# Substitutions in a nanobody against the antitoxin HigA

The target was a bacterial HigA family addiction module antitoxin.

Target sequence: MVPRTRIPTHPGVILLREFLETVGISPAKLARHLGVPRSKVREIVSGTSAVEADMAWLLAGAFGTSPEFWIRLQNAYDLAVSRQARTDERLTGRV

Starting nanobody, numbered sequentially rather than by an antibody scheme: DVQLVESGGGLVQPGGSLRLSCAASESVSSDDTWAWYRQGPGEQRELVAVITDGDIIAYADSVKGRFTISRDNAKNMVYLLMSNLRPEDTAVYYCNRGGRKPWGQGTQVTVSS

Every structure and binding outcome here was predicted, and nothing was measured.

## Mutant 1: D31->T + D53->P + A58->G

D31->T + D53->P + A58->G was a probable large impairment relative to the baseline, the best design so far, here the starting nanobody. In CDR1, D31 had formed a salt bridge with target R6. In CDR2, A58 had rested on target F69, while D53 had no steady partner. The mutant could not be placed reliably, so its new contacts were unknown.

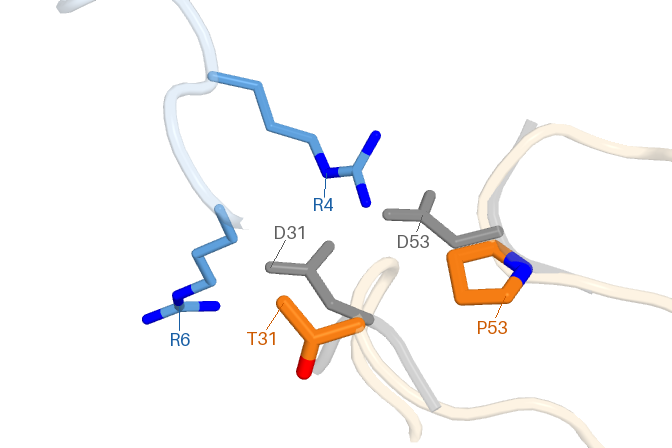
D53->P and D31->T laid onto the earlier pose near target R4 and R6, with old side chains gray, new ones orange and target residues blue. These views use one predicted model apiece and draw its polar contacts as dashes; only those that persist from model to model count as bonds in the text.

## Mutant 2: T33->I + Y59->P + G98->E

Following T33->I + Y59->P + G98->E, predicted binding was far worse than the baseline's. Binder T33 had lain against target I14, Y59 had grazed target G64, and the backbone of G98 in CDR3 had hydrogen-bonded to target E18. No dependable pose emerged. Glutamate may have been crowded or repelled beside that acid, and proline may have distorted CDR2.

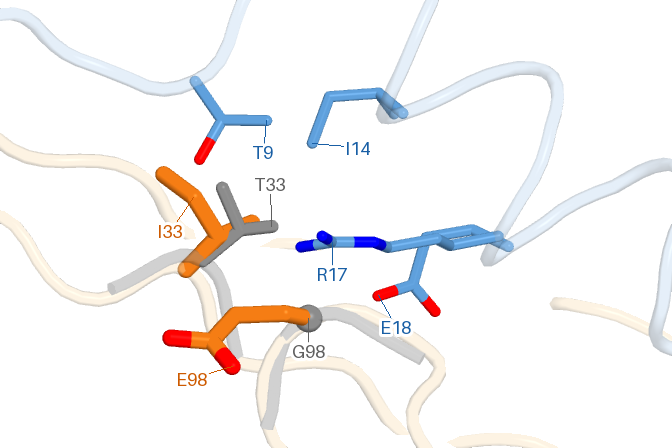
G98->E and T33->I laid onto the earlier pose near target I14, R17 and E18.

## Mutant 3: D53->N + I56->L + R97->K

Predicted binding strength for D53->N + I56->L + R97->K was far lower than for the baseline, with no clear docking position. Binder D53 and R97 had made little or no contact, but I56 had nestled against target R72 and L73. Leucine branches farther from the backbone than isoleucine and may have fitted that helix less well.

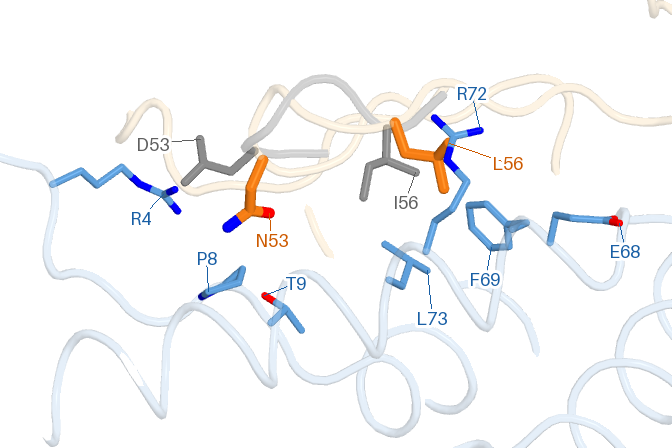
I56->L and D53->N laid onto the earlier pose near target T9, R72 and L73.

## Mutant 4: D31->R + R97->K + G98->L

The computed outcome for D31->R + R97->K + G98->L, compared with the baseline, was a loss. Arginine reversed the charge facing target R6, lysine replaced a residue that only brushed target E18, and leucine added bulk where the binder's backbone had bonded to E18. The pose was uncertain, and these effects could not be separated.

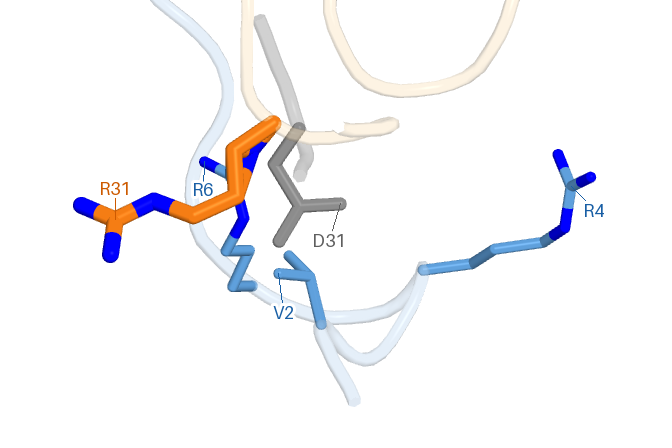
D31->R with target V2, R4 and R6.

## Mutant 5: D55->G + G98->D + G99->M

D55->G + G98->D + G99->M was a probable severe impairment. Binder D55 had no lasting contact, whereas both CDR3 glycines had offered backbone hydrogen bonds to target E18. The model found no convincing arrangement, perhaps because an acid at 98 again faced an acid.

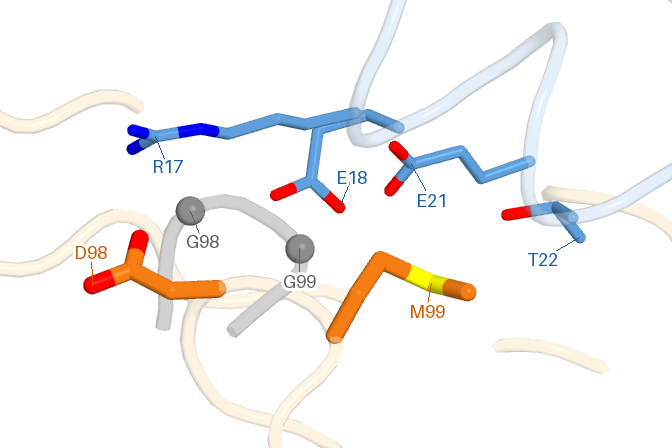
G99->M and G98->D with target R17, E18, E21 and T22.

## Mutant 6: V50->A + T52->D + G99->S

After V50->A + T52->D + G99->S, the target was predicted to be bound far worse than by the baseline. In CDR2, V50 and T52 had covered target F69 and L73, respectively, while G99 had bonded to target E18. Docking became unreliable, plausibly because alanine covered less of this hydrophobic patch and aspartate brought a charge to it.

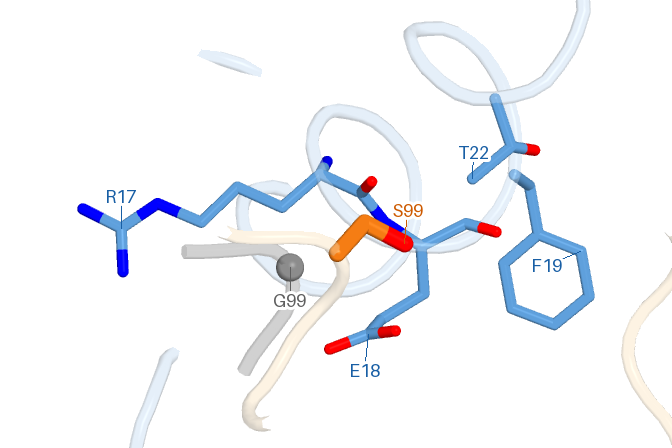
G99->S laid onto the earlier pose near target R17, E18, F19 and T22.

## Mutant 7: D31->W + A35->H + I56->E

Modelled binding for D31->W + A35->H + I56->E fell far below the baseline, without a settled pose. Tryptophan removed the acid paired with target R6, and histidine enlarged a CDR1 residue that had skimmed target E18. Glutamate at 56 might have paired with target R72, but was poorly suited to covering the neighboring L73.

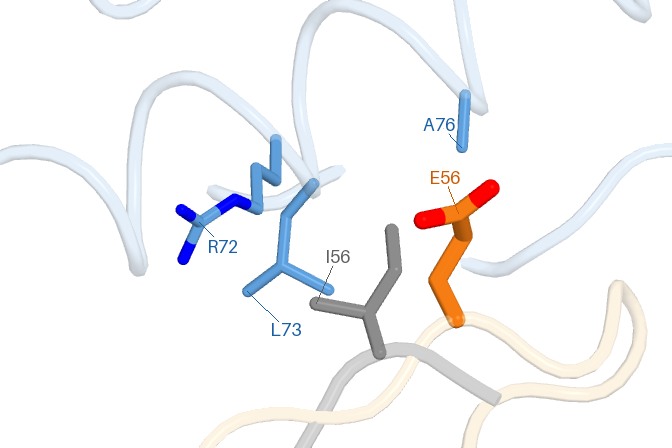
I56->E with target R72, L73 and A76.

## Mutant 8: D31->K + T52->L

The predicted result of D31->K + T52->L was a large loss against the baseline. Lysine put a positive charge where D31 had paired with target R6. Leucine matched the hydrophobic character of target L73 but may have been too large for the space T52 had filled. No trustworthy pose was available to check this.

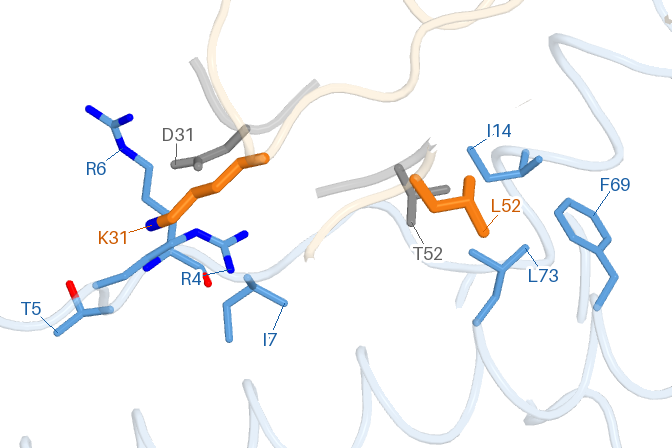
T52->L and D31->K laid onto the earlier pose near target R6, I14, F69 and L73.

## Mutant 9: D31->N + I56->L + G99->I

D31->N + I56->L + G99->I was a probable major impairment, and its placement was unresolved. The substitutions neutralized the partner of target R6, reshaped the side chain on target R72 and L73, and added a branched residue beside target E18. Leucine at 56 had now appeared in two unfavorable mutants, though never alone.

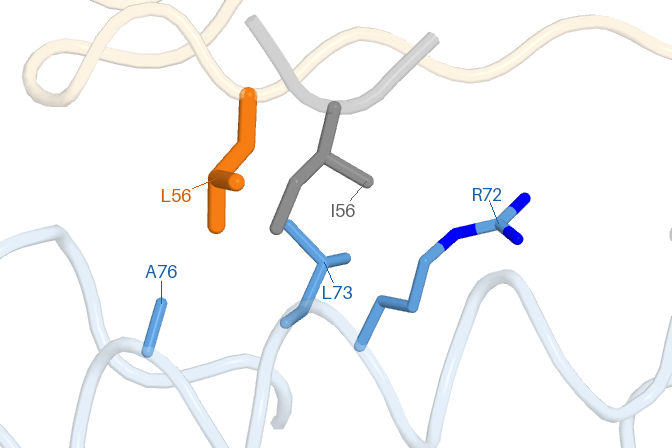
I56->L with target R72, L73 and A76.

## Mutant 10: T33->S + T52->E + Y59->R

With T33->S + T52->E + Y59->R, binding was expected to be much worse than with the baseline. Serine removed a methyl group near target I14, arginine replaced a tyrosine at the fringe near target G64, and glutamate put an acid against target L73. As with aspartate at 52, no firm pose resulted, suggesting that charge was unwelcome there.

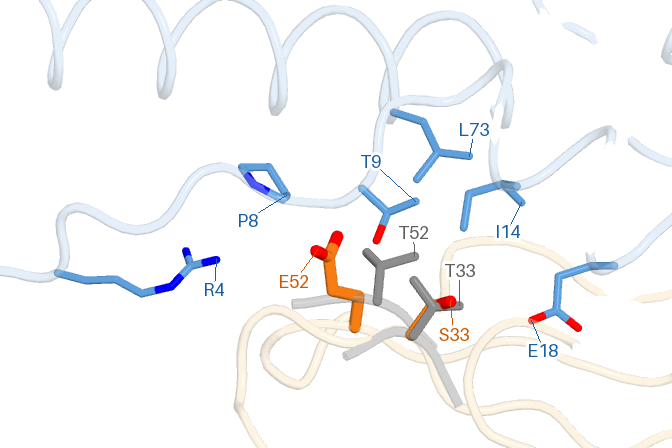
T52->E and T33->S laid onto the earlier pose near target I14, E18 and L73.

## Mutant 11: T52->V + A58->D

Predicted binding strength for T52->V + A58->D was higher than for the baseline. Where T52 had met only target L73, valine also reached target I14 and F69. It keeps threonine's shape while swapping the hydroxyl for a methyl, which probably suited this hydrophobic patch. Binder D58 retained alanine's contact with F69 and added hydrogen bonds to the backbone and side chain of target S66, in the adjoining loop. Either substitution could have driven the gain, and both entered the baseline.

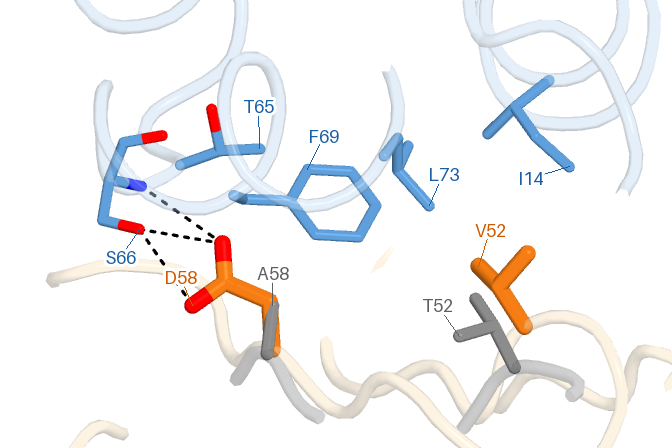
T52->V and A58->D with target I14, S66, F69 and L73.

## Mutant 12: D53->E + G99->S + R100->G

The computed outcome for D53->E + G99->S + R100->G, against the new baseline, was a gain. Binder D53 had by now formed hydrogen bonds with target T9. The longer glutamate kept them, leaned on target P8 and made a salt bridge with target R6. Binder S99 traded glycine's backbone bond to target E18 for one to the backbone of target R17. G100, which just grazed target E21, removed a positive charge near R17, probably easing repulsion.

Elsewhere, binder D58 gained a salt bridge with target R72, while framework residues Y37, L47 and D61 lost interactions with target E18, F19 and G64, respectively. All three substitutions were carried forward.

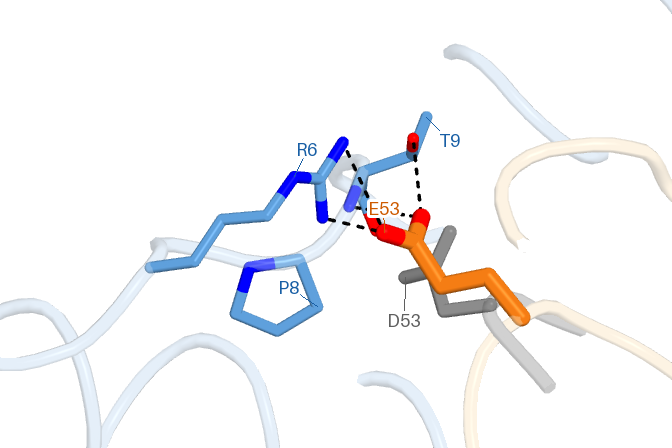
D53->E with target R6, P8 and T9.

## Mutant 13: S30->D + D31->R + S99->R

S30->D + D31->R + S99->R was a probable improvement and became the baseline. Binder R99 kept the backbone bond to target R17 and added a salt bridge with target E18, which may have outweighed the like charge of R17. Binder R31 gave up aspartate's salt bridge and lay against target R6 despite their shared charge, so that bridge was dispensable in this background. Position 30 made no steady contact before or after.

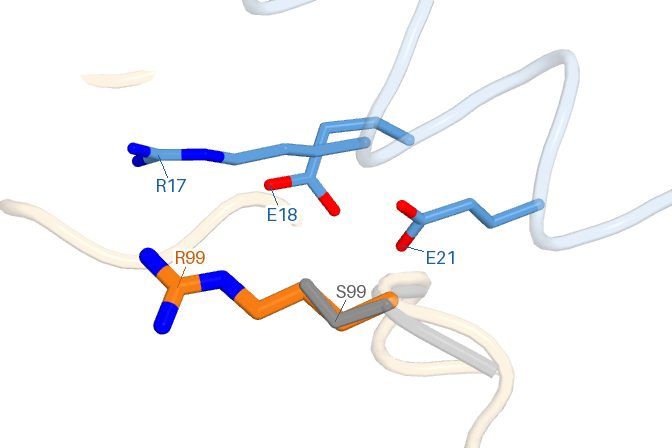
S99->R with target R17, E18 and E21.

## Mutant 14: G98->Y + R99->L

Following G98->Y + R99->L, predicted binding was far worse than the baseline's. Tyrosine pressed against target E18, which glycine had only skimmed. Leucine lost both the E18 salt bridge and the backbone bond to target R17. Binder L47 regained target F19, but D58 sat less closely on target S66. Hydrophobic bulk seemed a poor replacement for polar bonds on this charged helix.

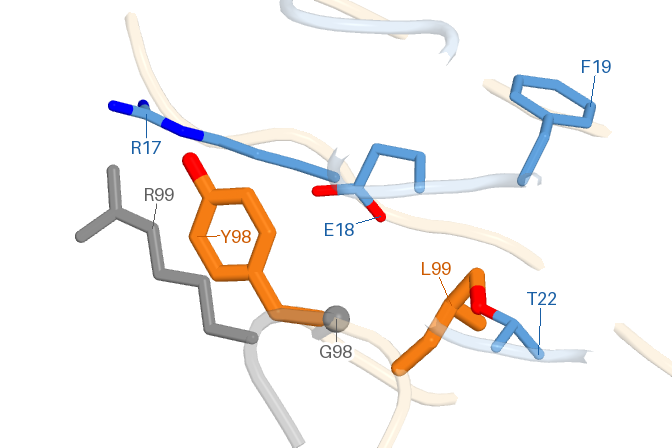
R99->L and G98->Y near target R17, E18, F19 and T22, with the old binder laid onto the new pose.

## Mutant 15: I56->T + I57->Q + R99->S

Modelled binding strength for I56->T + I57->Q + R99->S was much lower than for the baseline. The smaller T56 still touched target F69 and L73 but no longer lay against target R72. Binder Q57 preserved the backbone hydrogen bond to R72. S99 kept its backbone bond to target R17 but lost the E18 salt bridge, pointing to side-chain losses at 56 and 99 as likely causes.

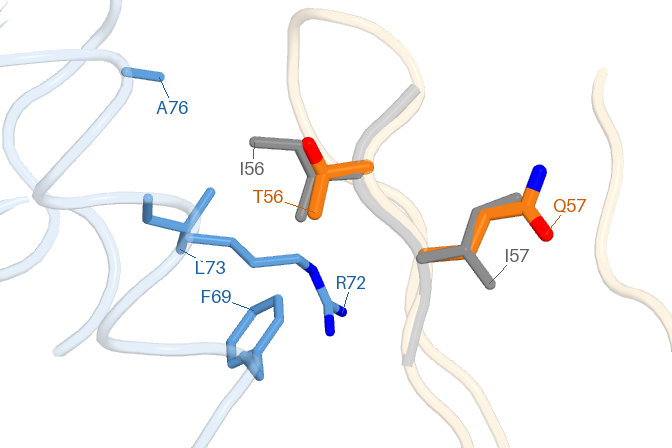
I56->T and I57->Q with target F69, R72, L73 and A76.

## Mutant 16: T33->P + D58->L + G98->F

The predicted outcome for T33->P + D58->L + G98->F was a heavy loss against the baseline, with no credible pose. Binder D58 had hydrogen-bonded to target S66 and paired with target R72, neither of which a leucine side chain can do. Proline at 33 and phenylalanine at 98 may also have disturbed the fit around target E18, which both original residues had touched.

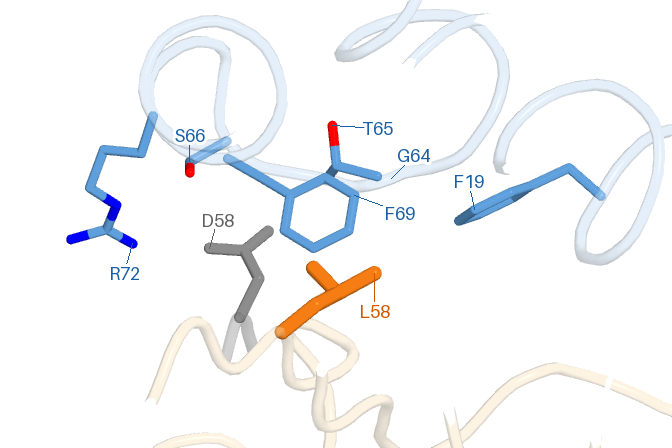
D58->L with target S66, F69 and R72.

## Mutant 17: R31->Q + T33->Y + R99->N

R31->Q + T33->Y + R99->N was a probable impairment. Binder Y33 kept threonine's contact with target E18, reached target I14 and hydrogen-bonded to target T9. However, Q31 let go of target R6, and N99 retained the backbone bond to target R17 without the E18 salt bridge. The tyrosine's wider reach apparently did not compensate.

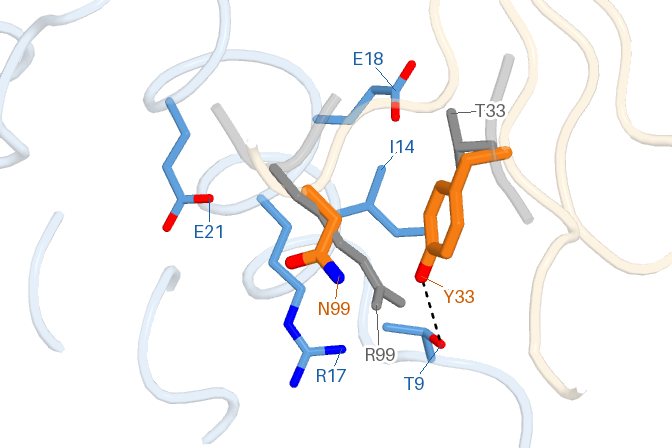
R99->N and T33->Y with target T9, I14, R17 and E18.

## Mutant 18: I56->V + I57->L + R99->G

After I56->V + I57->L + R99->G, the target was expected to be bound far worse than by the baseline. Like threonine, V56 held target F69 and L73 but fell short of target R72, while G99 could not make the E18 salt bridge. The backbone bonds from binder 57 to target R72 and from 99 to target R17 survived, and V52 regained target I14. The repeated pattern suggested that side-chain reach mattered at 56, 99 or both.

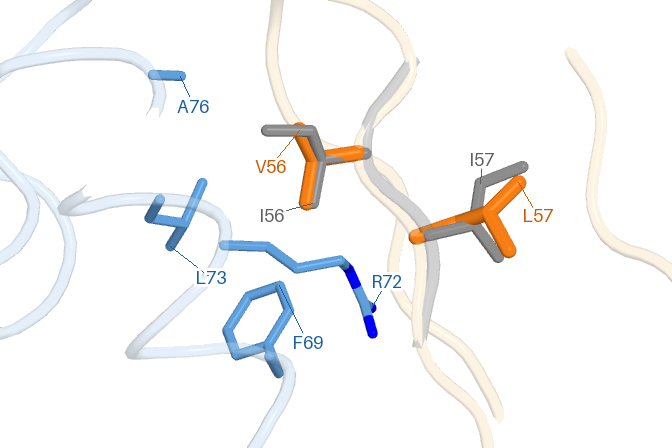
I56->V and I57->L with target F69, R72, L73 and A76.

## Mutant 19: Y59->F + G98->R + R99->E

Predicted binding strength for Y59->F + G98->R + R99->E was far below the baseline's. Binder F59 only brushed target G64, where tyrosine had lacked a steady contact. E99 formed a salt bridge with target R17 but lost the backbone bond to it and the bridge to target E18. R98 merely grazed E18, so moving the arginine one position earlier did not restore the pairing.

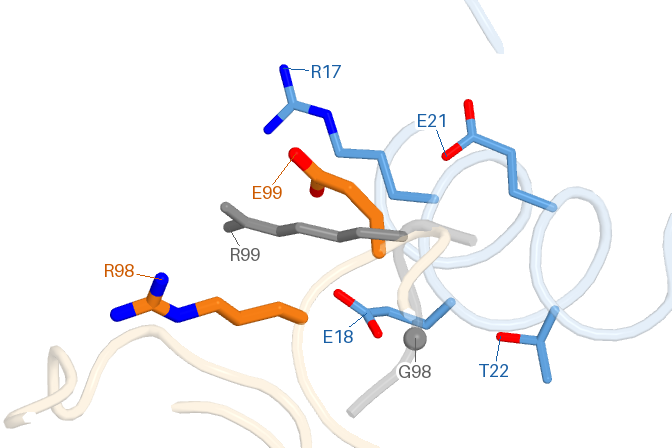
R99->E and G98->R with target R17, E18, E21 and T22.

## The final design

The best design was mutant 13, which had a confidently modelled interface and was predicted to bind far better than the starting nanobody. It carried S30->D + D31->R + T52->V + D53->E + A58->D + G99->R + R100->G.

Final sequence: DVQLVESGGGLVQPGGSLRLSCAASESVSDRDTWAWYRQGPGEQRELVAVIVEGDIIDYADSVKGRFTISRDNAKNMVYLLMSNLRPEDTAVYYCNRGRGKPWGQGTQVTVSS

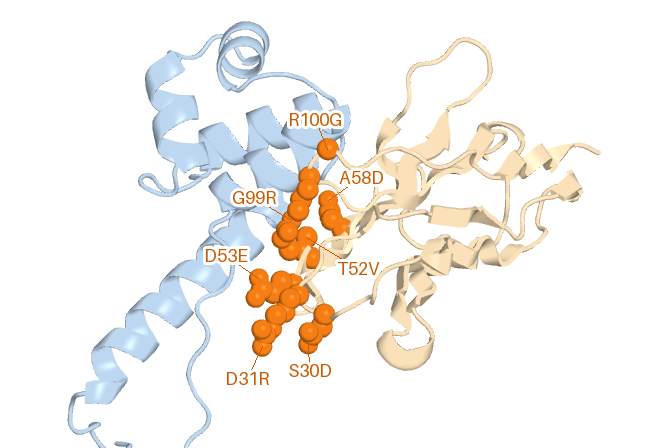
The final complex, with the target pale blue, the binder pale orange and side chains differing from the start as orange spheres.

## What the target wanted from a binder

The predictions favored a hydrophobic CDR2 surface, made of V50, V52 and I56, over target F69 and L73. Valine suited position 52, whereas acids and leucine appeared only in unfavorable mutants. Isoleucine at 56 also reached target R72, which shorter residues missed. Acids suited the edges of this patch: binder D58 engaged target S66 and R72, and E53 met target P8 and T9.

On the helix bearing target R17 and E18, the predictions favored arginine at binder 99, bonding to the R17 backbone and pairing with E18, flanked by glycines at 98 and 100. Binder T33 also touched E18, while Y37, N96 and W103 met target T22. The contacts did not establish a benefit for binder D30 or R31.

The predictions argued against charge at 52, shortening I56, removing the acid at 58, adding a side chain at 98 and replacing R99. Because every mutant combined substitutions, these preferences were inferred from recurring patterns, and none was isolated.